Side-chain swaps in a minibinder against RidA

The target was the enamine deaminase RidA from Actinomycetota.

Target sequence: MSRESVDAPGCGHATPIPAASRIGPLLASSVVAPYDVGTREVPADAGEQVANVFRRAGLILAAADAGWADVLRITFFTTGPATRDAIDRVWTEHFPDPESRPARHTQLVTLPAGMEVQCEFLAVLPA

Starting minibinder sequence: GMSAREELEELLERLPKYRRRVEALIAVGDISEEIYAALLREKVKDPEDAEALIEGLRRYFEEQR

Predicted starting complex, target first:
Amino acid sequence: MSRESVDAPGCGHATPIPAASRIGPLLASSVVAPYDVGTREVPADAGEQVANVFRRAGLILAAADAGWADVLRITFFTTGPATRDAIDRVWTEHFPDPESRPARHTQLVTLPAGMEVQCEFLAVLPA
Amino acid sequence: GMSAREELEELLERLPKYRRRVEALIAVGDISEEIYAALLREKVKDPEDAEALIEGLRRYFEEQR
């Protein structure tokens, strides 16, 4: 199996990295930033930033012919604990079945100015 | 007549290989037509199928308002 770059409209990076990379059934995203889709503008509201991270992750999944059911793990990177409630709300909307949720980890980190959240995800696609 | 949701489902029954991609786009929710149209035009081989899926999604999202 060869490695393929996955790109999605409105989810490009300024650096030479794809939105995600795929080898066979394995899909790994690059950083998913909280930009308004199709822009490089970061909203001030942390809840809107969380919504943007999920929107952009969803577009990357669509570009890879994948869905939320294929997501195995999401790692969130936050600047403080205040965004967790916003993450939990959007998380339970996407993964309402407590017996069928991705693995999750949240790390407290330093992010570019204005950003309070980023994520990355791993998905396993059907054959 | 048939609702936009029902029309989209009938279309996906004829184009089953795009069902996952369309469902993923629906799950994004707040997405502009420009973005999902660009994605579908890039990923769907047959241009007529791409335009049918774009129109089906457009009607679907309009009905959700």

All structures and outcomes described here were predicted by computation rather than measured.

The first variant combined R21Y, A27S and E42H, and it ranked far lower than the starting design. On the binder's second helix, R21 had hydrogen-bonded to the backbone of target A62 and A63 and rested against A62 and D65, while A27 and E42 had only grazed the target. The variant could not be placed reliably. Losing the arginine was a plausible cause, though the swaps were not separated.

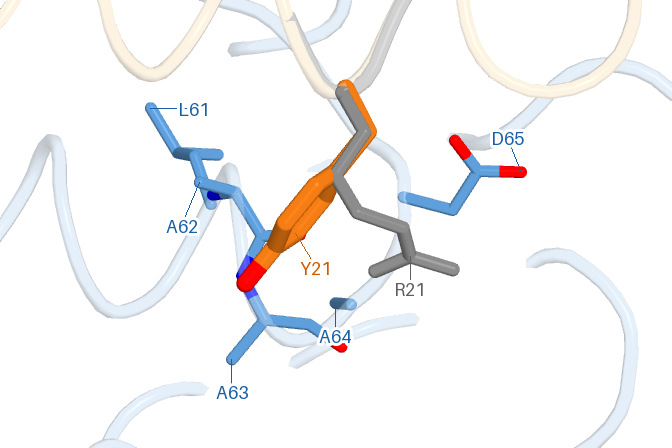
R21Y is laid onto the starting pose near target A62, A63 and D65, with the old side chain gray, the new one orange and target residues blue. In every panel, a dashed line is a polar contact in that particular model; the text follows the consensus of the predictions, so the two can differ.

D30W, I35F and L39W together were predicted to impair binding severely. The binder's loop residue D30 had formed a salt bridge with target R55, and on the third helix I35 and L39 had covered target P9, V37, L59, A62 and A63. No dependable binding mode emerged, perhaps because the swaps removed a charge pair and crowded a surface suited to smaller side chains.

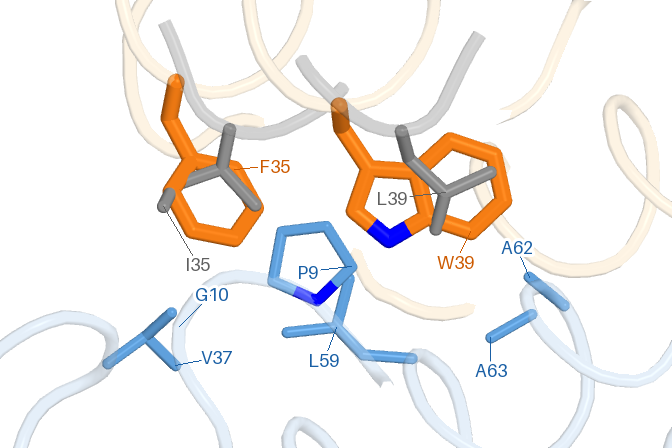
I35F and L39W are shown with target P9, V37, L59, A62 and A63.

R21Q alone had a strongly negative predicted effect. The binder no longer settled convincingly on the target. Glutamine can donate hydrogen bonds, but it is shorter than arginine and may have been unable either to reach the backbone of target A62 and A63 or to offer enough nonpolar surface instead.

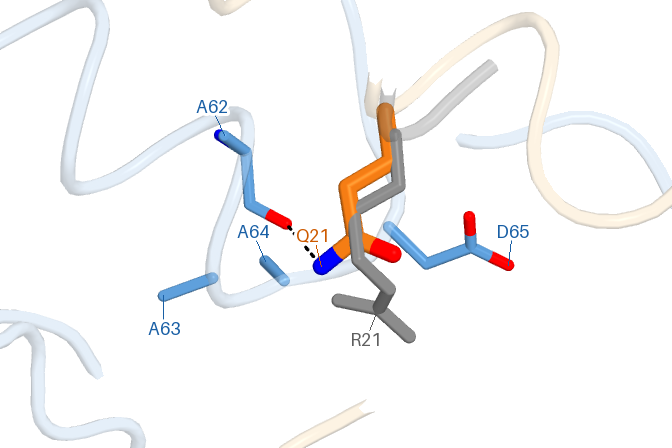
R21Q appears beside target A62, A63, A64 and D65.

With R21M, the modelled interaction got stronger, and this variant became the running best. The arginine's contacts gave way to a backbone hydrogen bond with target D65, while binder L39 lost contact with target A62. These changes did not fully explain the gain. Methionine may have suited this alanine-rich spot because, like arginine, it has a long, flexible, nonpolar stem.

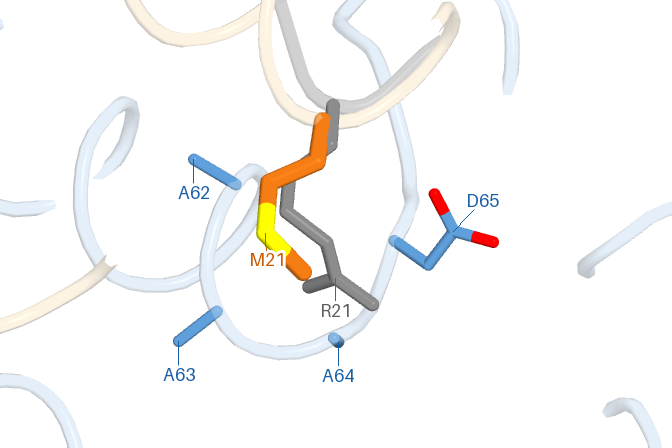
R21M is drawn with target residues A62 through D65.

Adding K17R, V28L and E42D to that design was predicted to diminish binding. At the end of the second helix, L28 met the same target residues as valine had: R55, G58 and L59. Binder positions 17 and 42 stayed at the fringe, and I31 gained contact with target R55. The contacts gave no clear reason for the decline.

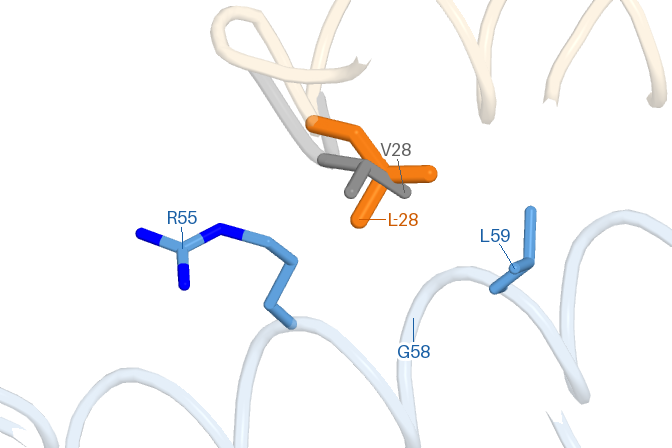
V28L is shown against target R55, G58 and L59.

A variant carrying M21S, A24E and I35L ranked far lower than the running best. Binder A24 had sat against target A62, and I35 against target V37 and L59, but the new complex was too uncertain to read. Serine shortened position 21 while glutamate brought a charge to a small nonpolar contact, and either could have been costly.

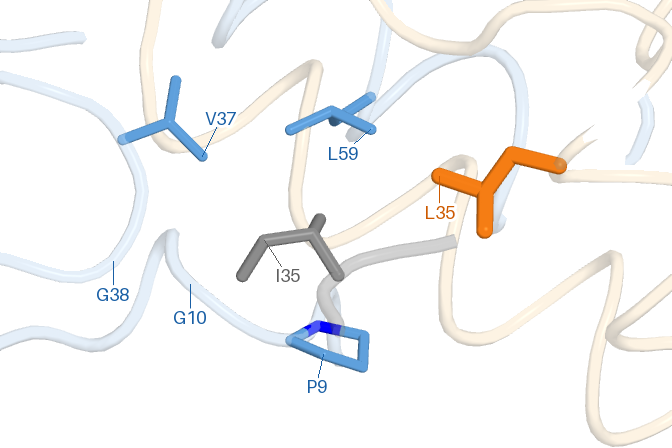
I35L is overlaid on the earlier pose near target P9, V37 and L59.

V28R, A38V and E42D made the modelled interaction much weaker. Binder V28 had lain over target R55, G58 and L59, and A38 against target P9. No credible placement was found afterward. An arginine at 28 would put bulk and positive charge beside target R55, a possible explanation that this combination could not confirm.

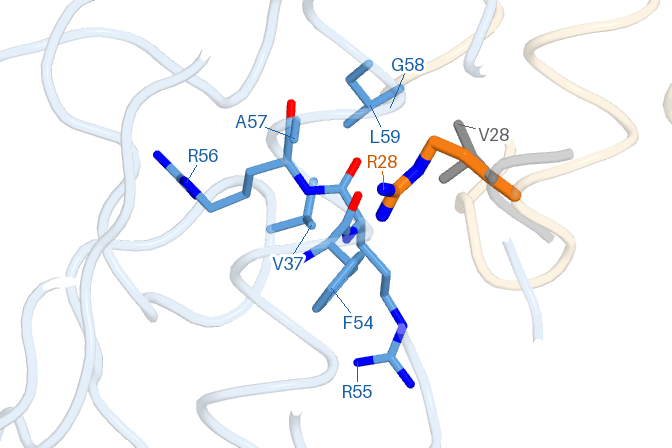
V28R is superimposed on the earlier pose beside target R55, G58 and L59.

For L25F, A27I and K43M, the predicted effect was strongly negative. Binder L25 had touched target A62 and K43 had touched target A63, with A27 just brushing target W68 and H94. The variant had no trustworthy pose. A rigid phenyl ring may have fitted poorly against the target helix, although the other swaps could also have contributed.

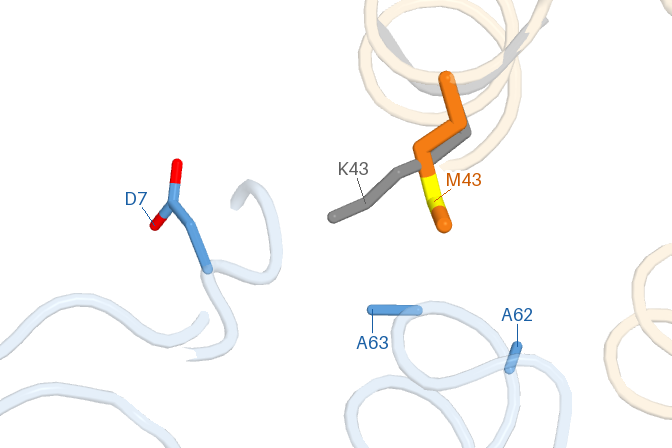
K43M is laid onto the earlier pose near target D7, A62 and A63.

M21R, E42K and K43N were predicted to diminish binding sharply. The restored R21 formed a salt bridge with target D65, K42 formed another with target D7, and N43 still touched target A63. Elsewhere, however, binder R20 lost its hydrogen bond and packing with target D65, and binder D30 lost its salt bridge to target R55. The new charge pairs apparently did not repay those losses.

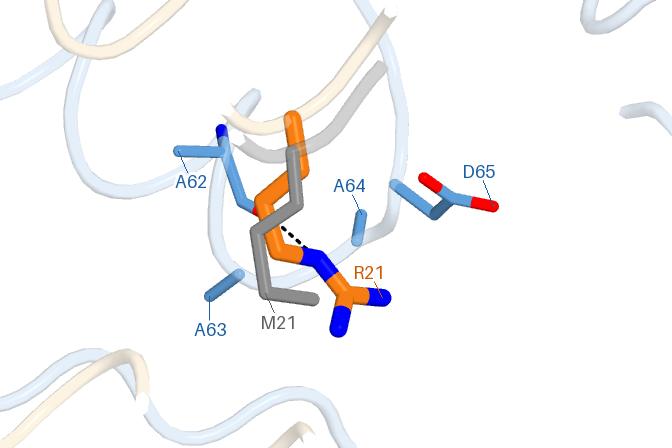
M21R is shown alongside target A62, A63, A64 and D65.

On its own, A27M ranked lower. The methionine reached from the second helix to lie against target W68 and H94, which alanine had hardly contacted, and binder M21 gained contact with target A62 and D65. Methionine often pairs well with aromatic rings, so the added contacts did not account for the result.

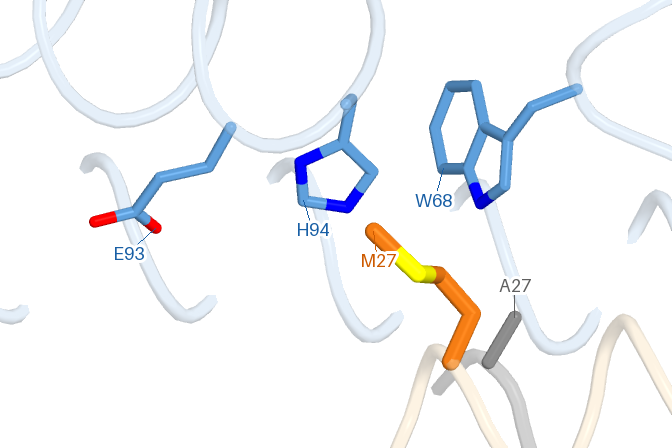
A27M appears with target W68, E93 and H94.

When A27M came with A38E and L39I, the modelled interaction got stronger, and all three swaps entered the running best. M27 again met target W68 and H94, E38 kept alanine's contact with target P9, and I39 held P9 while moving from target A63 to A62. Binder K43 gained a hydrogen bond to the backbone of target A63, though binder R20 and M21 gave up contacts with target D65. Since A27M alone had ranked lower, the gain seemed to need one or both third-helix swaps, perhaps through a better seating of that helix.

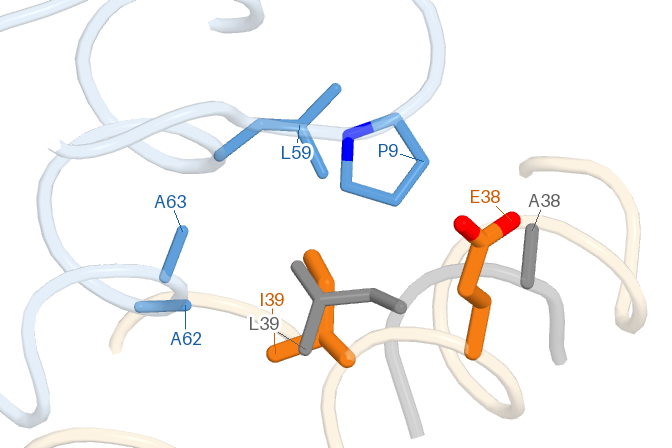
L39I and A38E are drawn with target P9, L59, A62 and A63.

The swaps V28E, I31W and K43A were predicted to impair binding greatly. E28 hydrogen-bonded to target H94 but left G58 and L59, W31 spread from the loop over target V37, R55 and L59, and A43 lost lysine's hold on target A63. The whole binder shifted, separating its L25, M27 and I35 from target A62, W68 and L59, respectively. That lost nonpolar packing probably outweighed the new contacts.

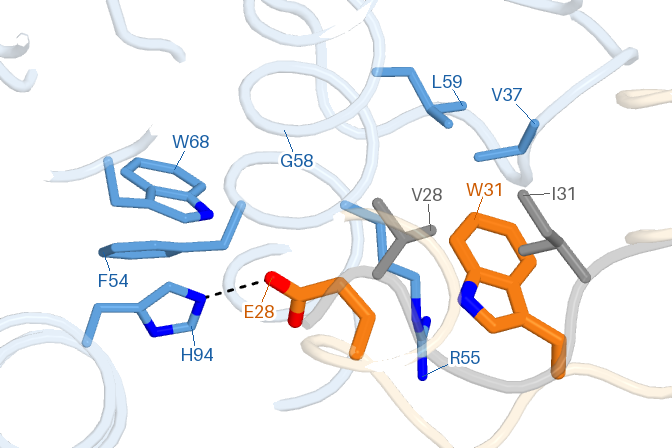
V28E and I31W are shown among target V37, R55, G58, L59 and H94.

The single swap L25M ranked far lower. Leucine had rested on target A62 from the second helix, and with methionine the binder found no reliable position. Both side chains are hydrophobic and similar in size, which suggested that leucine's branched shape mattered, either at the interface or within the binder's own fold.

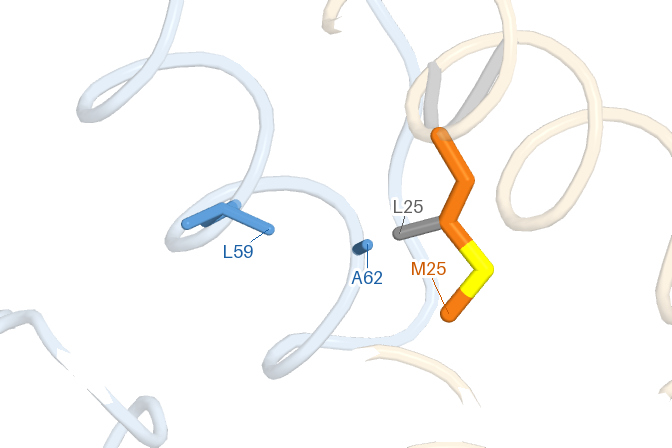
L25M appears next to target L59 and A62.

With A24Q, I26V and M27N, the modelled interaction became much weaker. Q24 hydrogen-bonded to the backbone of target G58, N27 traded packing against target W68 and H94 for a hydrogen bond to W68, and V26 stayed off the interface. Meanwhile binder M21 and I39 lost contact with target A62, and binder V28 with target R55. Burying polar groups means stripping away their water, a cost the new bonds may not have covered.

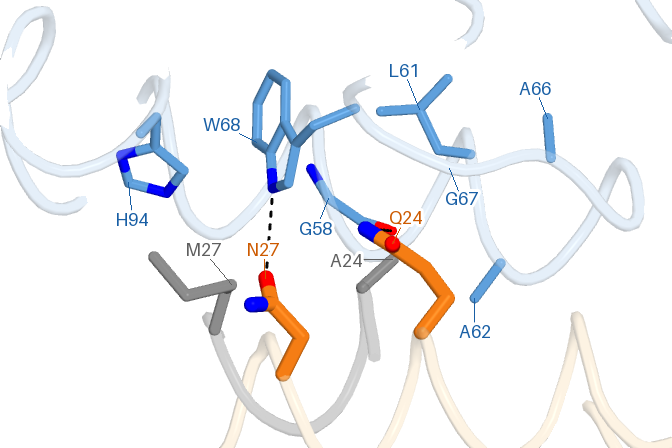
A24Q and M27N are drawn with target G58, L61, A62, W68 and H94.

Y18H was predicted to boost binding and was carried forward. Tyrosine, on the second helix, had only skimmed target D65, whereas histidine hydrogen-bonded to it. Binder R20, I31 and I35 also gained contacts with target A69, L59 and P9, respectively, although K43 lost its hydrogen bond to target A63. The gain belonged to this swap alone, probably because the smaller ring put a donor where the aspartate could use it.

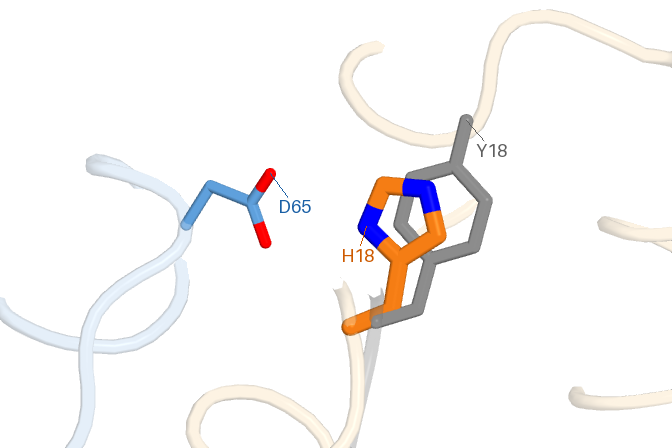
Y18H is shown with target D65.

A4G, I31V and G56A had a positive predicted effect and joined the running best. In the binder's loop, V31 touched target V37 where isoleucine had touched L59, and binder I39 added contact with target A63. Binder positions 4 and 56, on the first and fourth helices, made no lasting contact with the target. Valine was the most direct candidate for the gain, but effects through the fold remained possible.

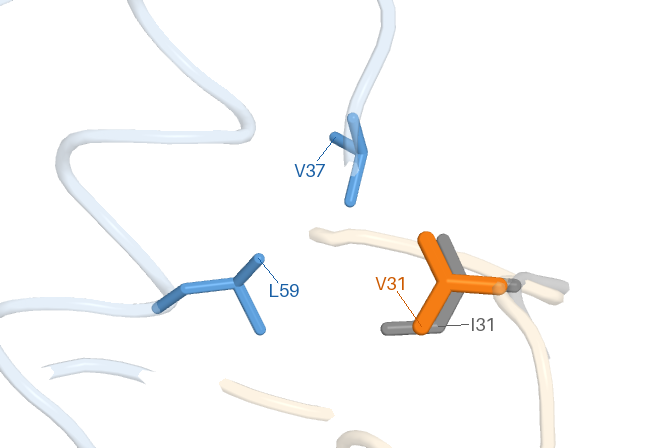
I31V appears with target V37 and L59.

Combining H18Y, I39V and K43Y weakened the modelled interaction greatly, leaving the binder's placement uncertain. The swaps removed the histidine that bonded to target D65, shortened the side chain covering target P9, A62 and A63, and put a ring where lysine had lain along target A63, A64 and D65. Tyrosine at 18 had allowed a clear pose earlier, so the third-helix swaps probably contributed.

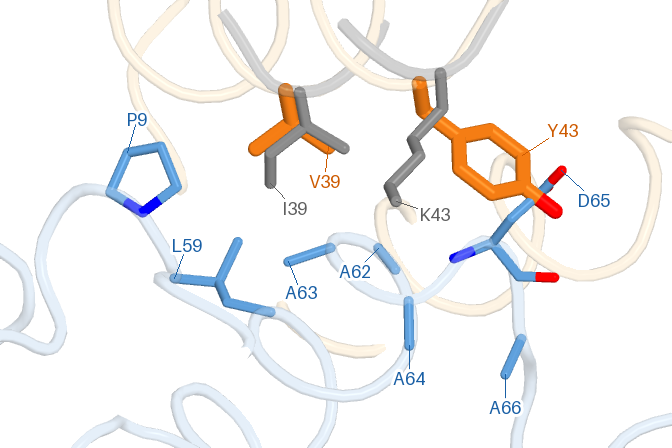
K43Y and I39V are overlaid on the earlier pose near target P9, A62, A63, A64 and D65.

The variant with G1S, I26A and S32I ranked lower. None of these binder positions contacted the target consistently before or after, yet binder I39 lost its contact with target A63. The cause was unclear, though a change in the loop or in helix packing could have carried through to the interface.

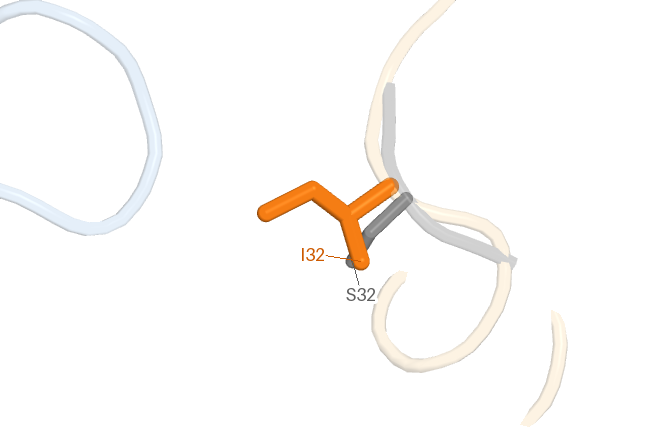
S32I is shown in the binder's loop, with no target residue near enough to draw.

The best design overall carried A4G, Y18H, R21M, A27M, I31V, A38E, L39I and G56A. It ranked far higher than the start, and its interface was predicted with confidence.

Final sequence: GMSGREELEELLERLPKHRRMVEALIMVGDVSEEIYAEILREKVKDPEDAEALIEALRRYFEEQR

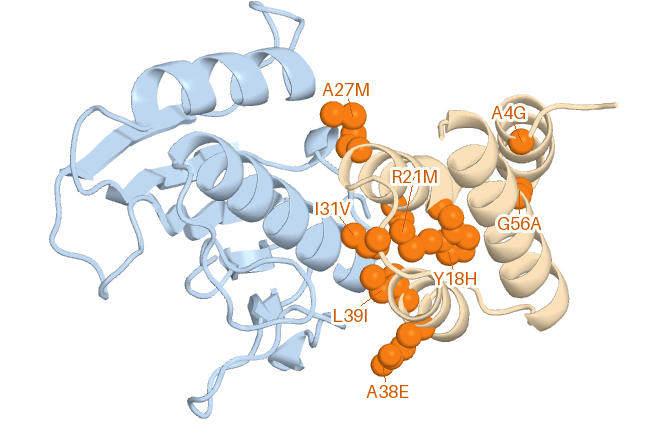
The final complex is shown with the target pale blue, the binder pale orange and the side chains that differ from the start as orange spheres.

Against this target, the predictions favored medium-sized nonpolar side chains over the target helix from R55 to A63 and the nearby P9 and V37. Binder L25, V28, V31, I35 and I39 filled that role, with flexible M21 against target A62 and D65. Polar residues suited the border: binder H18 hydrogen-bonded to target D65, R20 paired with target D70, K43 lay along target A63 to D65, and E38 rested on target P9. Binder M27 covered target W68 and H94, but was favored only alongside E38 and I39.

The predictions argued most directly against glutamine at binder position 21 and methionine at 25. Combined swaps also cautioned against aromatic bulk in the nonpolar patch, charge at 28, polar side chains at 24 and 27, and replacing K43. New hydrogen bonds and salt bridges tended not to improve predicted binding when the established contacts around them were lost.